The target is a carrier domain-containing protein from Eubacteriales, and the binder is a helical minibinder of 92 residues.

Target sequence: MKDTSKIVLDIISNIVLKKKRKLVKPEAKLREDLGLDSIKMIAISAMLIESGIDVNSTDNNVDLSRIETIQDVIDIADEIVNKGK

Starting binder: SELEELLREVRRLLRDGLDYFRRNARDAGSSSVRSLAMTAALLAFLAIRRAFRRFFRRRGEDYDFAEFLDEPEIRELAEEFLREIDEIIRRH

A model of the two together, with the target as the first chain:
Amino acid sequence: MKDTSKIVLDIISNIVLKKKRKLVKPEAKLREDLGLDSIKMIAISAMLIESGIDVNSTDNNVDLSRIETIQDVIDIADEIVNKGK
Amino acid sequence: SELEELLREVRRLLRDGLDYFRRNARDAGSSSVRSLAMTAALLAFLAIRRAFRRFFRRRGEDYDFAEFLDEPEIRELAEEFLREIDEIIRRH
């Protein structure tokens, strides 16, 4: 149930600078609060795929560039995991 | 230096991803070209992450991947890669 949230939060914590890791929570804005850019967003997507959450599948054609908050990423990850059931 | 070796590997992986995209974009439709671009970028970054882990595991050093992605030379290479991807899409 909370495993998807934990997976996403852990991945984002590994991409966010150490000094900003205390800001990593579902309501945090990826770009505005955490300072993530396109390079870091691609890296997050790659790490999600590495973890088994296939954001690049043709069945899950998700545009991460329109994502604002960590909760938005969690919601998308939940949707992908539910489809794989 | 050892970091210079990893930087050369990153440059090679990004070039390989761009070449893959160029070859396959020639026959792609407009909606397919954007999906192909994302695939090329993700594959390149997966390879970069794997190279990063191999490089530091072998040396026994603990280096933060987030800090690696903020290295000026890495950012320059990645930004150039993304600019070239965008240019190919624009011309498609």

The site centres on a target helix that presents a hydrophobic face through I39, I42, A43, A46, M47 and I49, with I15 alongside. Around it lie the charged K18, R21, D37, K40 and E50, and a loop bearing N56. The binder lays helix 2 along this face, with helices 3 and 4 and the loop residue D64 completing the interface. All structures and binding effects here, however plausible, are predictions rather than measurements.

The first candidate, R49->N + R53->W, is predicted to bind far worse than the start and is dropped. Both helix 2 arginines originally form salt bridges with target E50, and R49 also lies against target M47. The mutant cannot be placed reliably, so its contacts are unknown, but removing both positive charges opposite an acid is a likely cause.

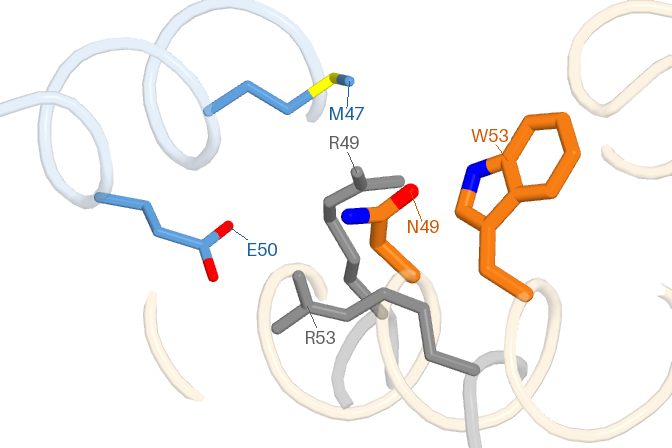
R49->N + R53->W near target M47 and E50, with old side chains gray, new ones orange and target residues blue. Throughout, dashed lines are the polar contacts of just the one model drawn; some don't hold up in repeat predictions, and the text doesn't count them.

The binder with F45->A + A78->V is a weaker predicted hit than the starting design. F45, on helix 2, covers target I39, I42 and A43, whereas alanine only grazes target I42 and A46. Valine at 78, on helix 4, keeps its predecessor's contact with target I39, so the lost ring is the more likely culprit.

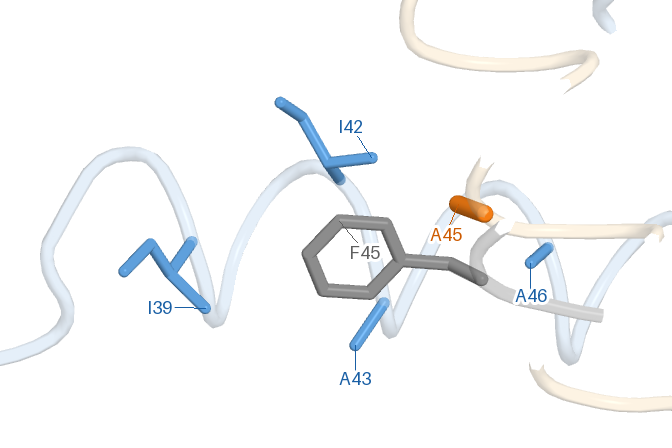
F45->A beside target I39, I42, A43 and A46.

For F45->L + L46->V + R49->H, the computed outcome is a loss of binding. Leucine at 45 holds target I42 and A43 but misses I39, and binder L82 loses target I42. V46 keeps target A46 and adds E50, while H49 stays on M47 and trades the E50 salt bridge for a hydrogen bond and packing. Thinner hydrophobic coverage may be the cost.

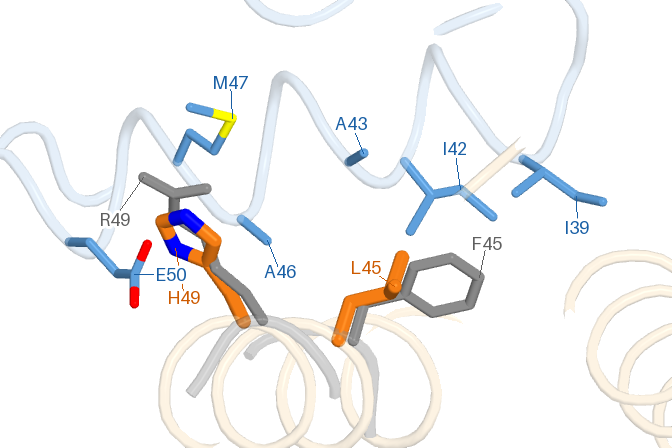
F45->L and R49->H with target I39, I42, A43, A46, M47 and E50.

The R8->E + L46->V + R49->H variant is predicted to bind better and becomes the running best. V46 and H49 make the same contacts as in the previous candidate, but F45 is intact, and binder E79 now rests on target I39. Histidine suits a spot where a ring can cover methionine while hydrogen bonding to glutamate. The comparison suggests that keeping F45 helps, though R8->E also differs. That helix 1 position has no steady target contact, but could act through overall charge.

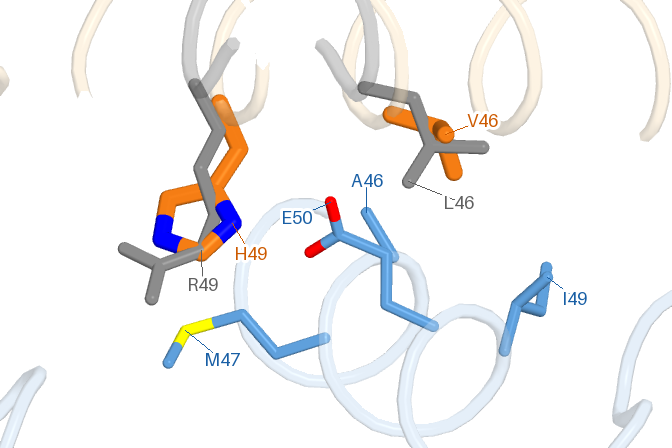
R49->H and L46->V facing target A46, M47, I49 and E50.

With M38->F + L69->M + E79->N, the binder is a weaker modelled hit than the running best. On helix 2, F38 gains packing on target V55, where methionine only brushed N56. However, L69 on helix 3 lay against target K40, and M69 merely skims I15, I39 and K40, while the shorter N79 nearly loses target I39. Two loosened contacts seem to outweigh one new one.

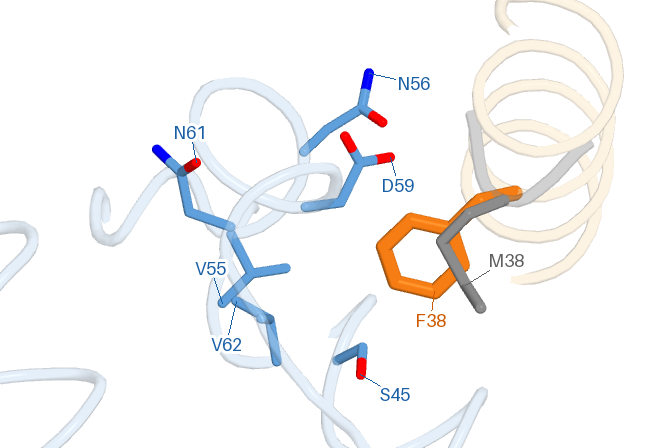
M38->F near target S45, V55 and N56.

The outcome of R34->K + F45->W + E79->D is a loss in predicted engagement. Tryptophan keeps target I42 and A43 but replaces packing on I39 with a hydrogen bond to its backbone. D79 hardly reaches I39 either, and binder F65 loses a contact with target M47. Position 34 makes no steady contact, so poorer nonpolar coverage of target I39 is a reasonable explanation.

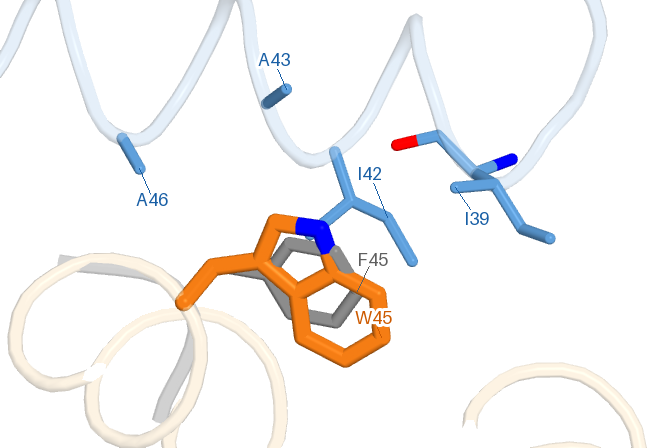
F45->W against target I39, I42, A43 and A46.

The L3->P + S31->A + L42->I variant is a keeper, with better predicted binding, and takes over as the running best. Only position 42, on helix 2, sits at the interface. Isoleucine retains target S45 and N56 and exchanges I49 for A46, while binder F65 loses target M47. The branched side chain may fit better, or A31 may steady the helix, but the contacts do not clearly explain the gain.

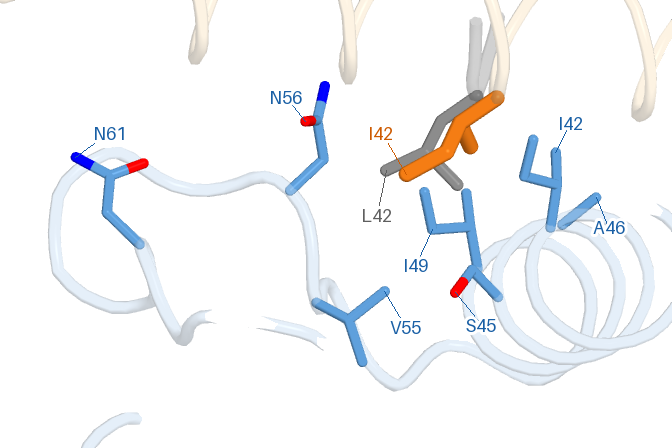
L42->I among target S45, A46, I49 and N56.

The binder carrying L14->F + G29->S + T39->A is a comparable predicted hit to the running best, which stays. Positions 14 and 29 have no steady target contact. Alanine at 39, on helix 2, gives up threonine's hydrogen bond and packing with target N56, while binder I42 picks up target I49. The hydrogen bond appears dispensable or readily offset.

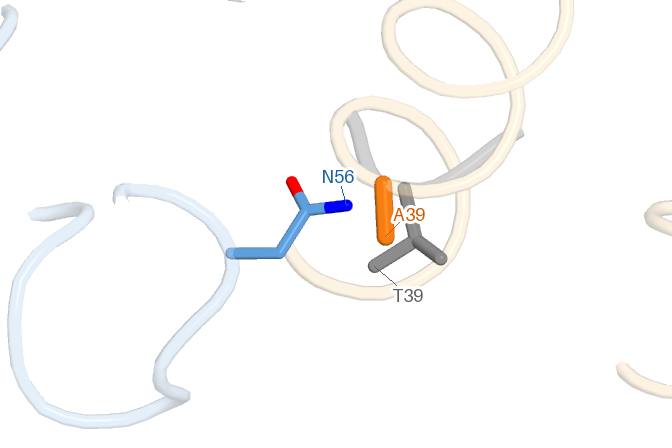
T39->A opposite target N56.

L69->Q + D70->Y + E79->Q brings a large loss in computed binding. L69 packed against target K40 and D70 paired with its charge, while E79 only brushed target I39. No trustworthy arrangement emerges for the mutant. Lysine offers a hydrocarbon stem and a charged tip, and removing the partner for each at once probably does the damage.

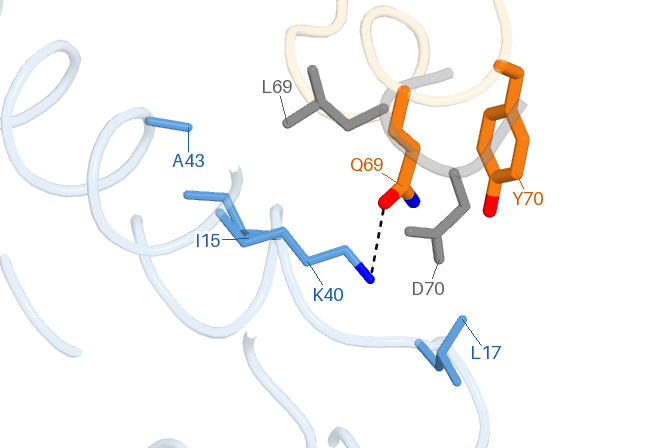
L69->Q + D70->Y near target I15, L17, K40 and A43.

The I42->A + F45->L + D70->E variant shows no predicted gain or loss and is not kept. Binder A42 touches its target neighbours only lightly, L45 again misses target I39, and binder T39 loses its hydrogen bond to target N56. In return, E70 adds packing to the salt bridge with target K40, and the backbone of binder A66 hydrogen bonds to that lysine. A better hold on K40 may compensate for the smaller hydrophobic side chains.

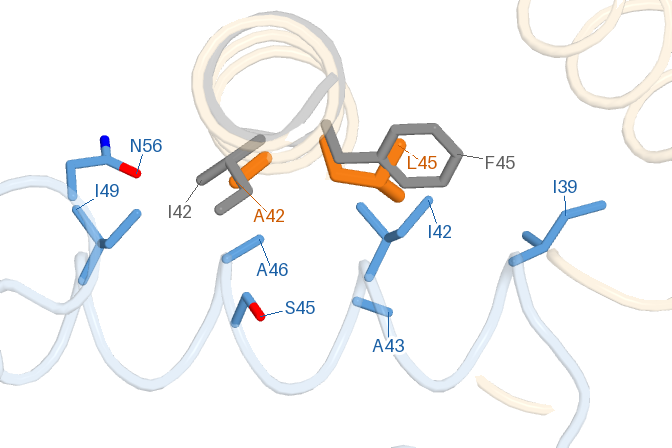
I42->A and F45->L over target I39, I42, A43, S45, A46, I49 and N56.

The binder with F45->H + R50->E + E79->L is predicted to be a far weaker hit than the running best. Its placement is too uncertain to read contacts from. Histidine brings polarity to the hydrophobic patch that F45 covered, and an acid replaces the arginine that just reached target E50; either could be harmful. L79 replaces a residue only lightly touching target I39.

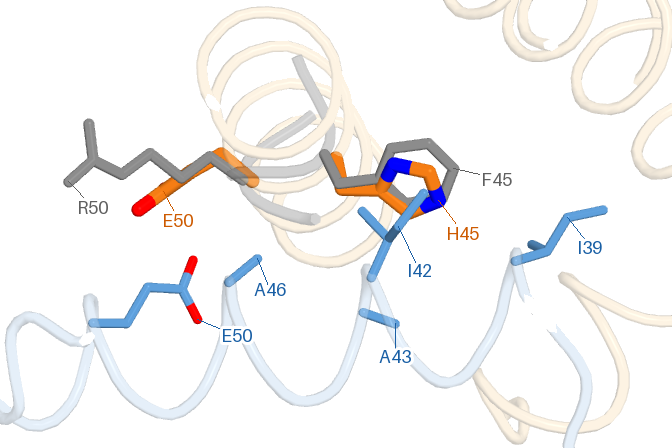
F45->H and R50->E with target I39, I42, A43, A46 and E50.

For D64->H + L82->N, the modelled outcome is a large loss. D64 packed on target K18 and formed a salt bridge with R21. Histidine packs and hydrogen bonds with target N14 and R21, but lacks the negative charge. On helix 4, polar N82 gives up leucine's packing on target I42 for glancing contacts, and binder R75 ends up close to the like-charged target K40. Both mutations plausibly contribute.

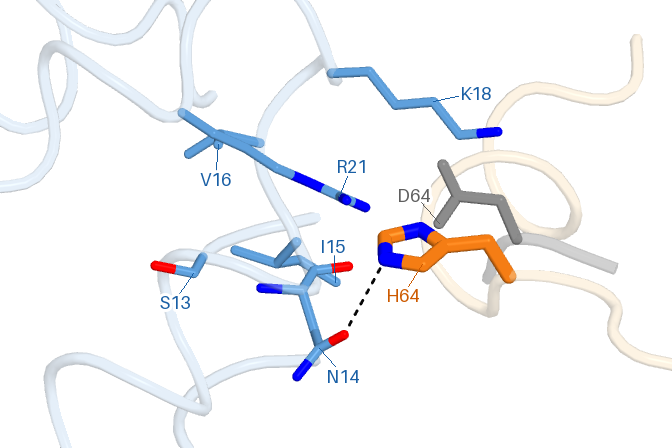
D64->H beside target N14, K18 and R21.

The T39->S + D70->E variant is predicted to bind better and is the new running best. Serine preserves the hydrogen bond to target N56, although both it and binder I42 stop packing on that residue. Glutamate, one methylene longer than aspartate, again both lies against target K40 and pairs with its charge. That extra contact is the likelier source of the gain, though the two mutations are not separated.

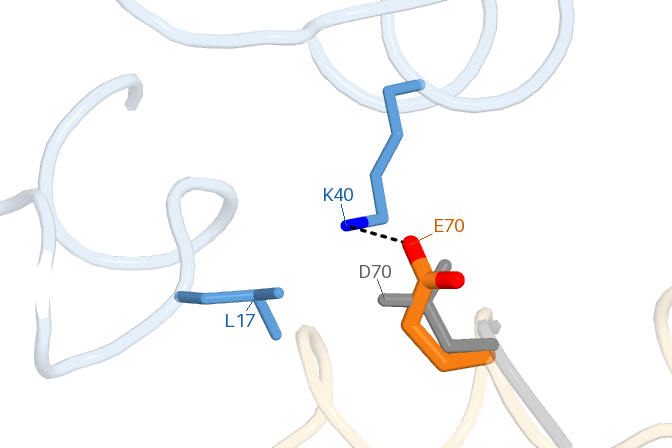
D70->E with target L17 and K40.

With D27->G + R91->Q, the binder is a comparable computed hit, and the running best stands. The positions lie on helices 1 and 4, and neither has a steady target contact before or after, which fits the result.

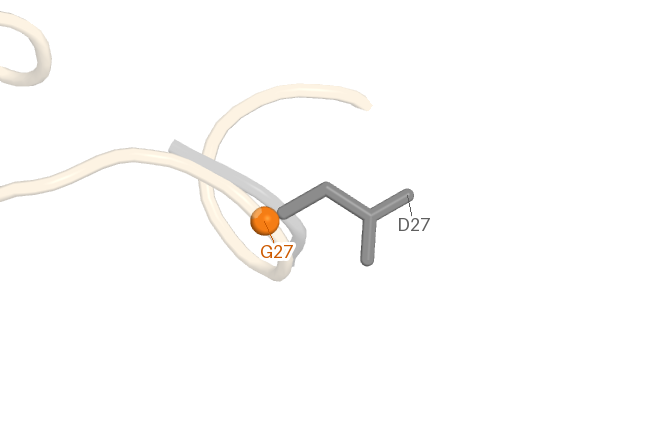
D27->G, with no target residue close enough to draw.

The outcome of D64->T + E70->D + H92->Q is a loss of predicted binding. T64 only skims target N14 and R21, giving up the R21 salt bridge, and D70 keeps the charge pairing with target K40 but not the packing. Binder F65 also leaves target I15, and Q92 has no steady contact. Helix 2 contacts shift, including a new salt bridge from binder R50 to target E50, but apparently do not make up for these losses.

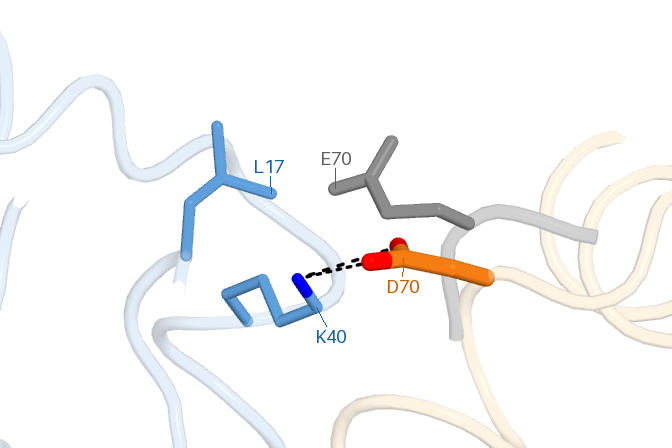
E70->D next to target L17 and K40.

The D27->G + S32->R + E79->R variant neither gains nor loses in predicted binding and is set aside. Positions 27 and 32 make no steady contact, and R79 brushes target I39 much as glutamate did, so charge at 79 seems to matter little here. A backbone hydrogen bond from binder A66 to target K40 appears without evident benefit.

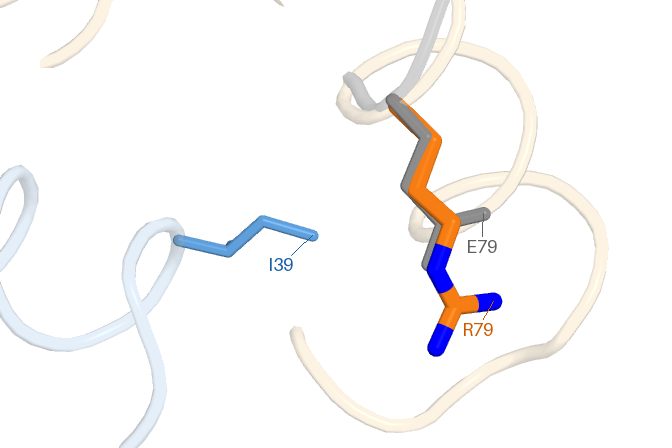
E79->R near target I39.

The binder with D27->G + S35->R is again a comparable predicted hit and is not carried forward. Even with arginine's reach, position 35 on helix 2 finds no steady target partner, and neither does G27.

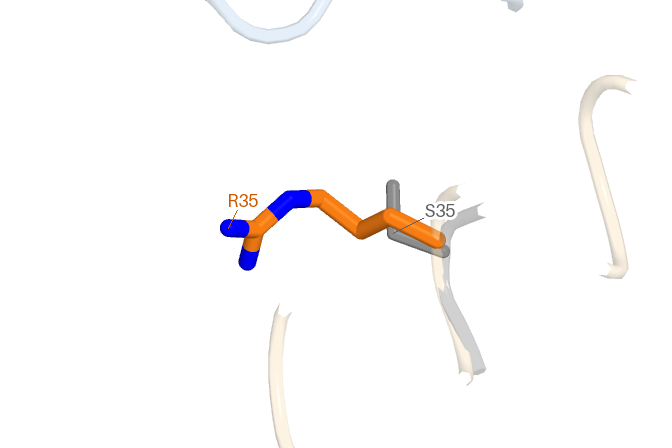
S35->R, with no target residue near enough to show.

The best design overall is the one reached with T39->S + D70->E, which also carries L3->P + R8->E + S31->A + L42->I + L46->V + R49->H. It is predicted to bind far better than the start, with a confidently modelled interface.

Final binder: SEPEELLEEVRRLLRDGLDYFRRNARDAGSASVRSLAMSAAILAFVAIHRAFRRFFRRRGEDYDFAEFLEEPEIRELAEEFLREIDEIIRRH

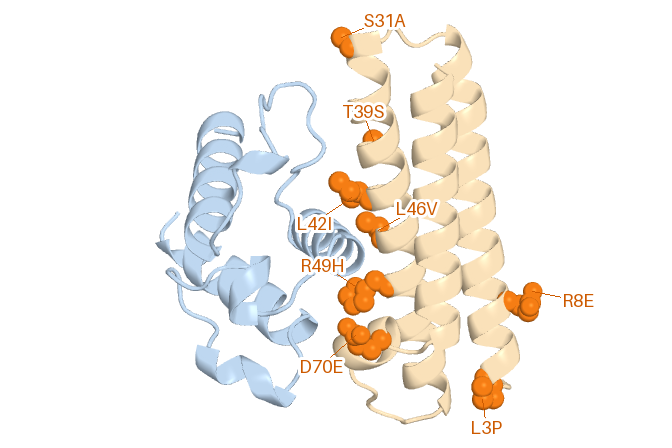
The final complex, with the target pale blue, the binder pale orange and side chains that differ from the start as orange spheres.

Since mutations always come in groups, the preferences for single positions are inferences. The predictions favor a hydrophobic centre, with binder F45 spanning target I39, I42 and A43, supported by A41, A78 and L82. Leucine at 45 is tolerated in one combination, while designs with alanine, tryptophan or histidine there fare worse. Branched I42 and V46 on the binder suit the surface around target A46, and F65 and A66 cover target I15.

At the rim, the predictions favor complementary polar groups: binder H49 and R53 for target E50, D64 for target R21, R75 for target D37, and L69 with E70 for the stem and tip of target K40. A small hydroxyl at binder position 39 suits target N56 but seems optional. The changes to avoid are polar residues at binder positions 45, 69 and 82, loss of the acid at 64 or 70, and removal of the basic residues facing target E50 or an added acid among them.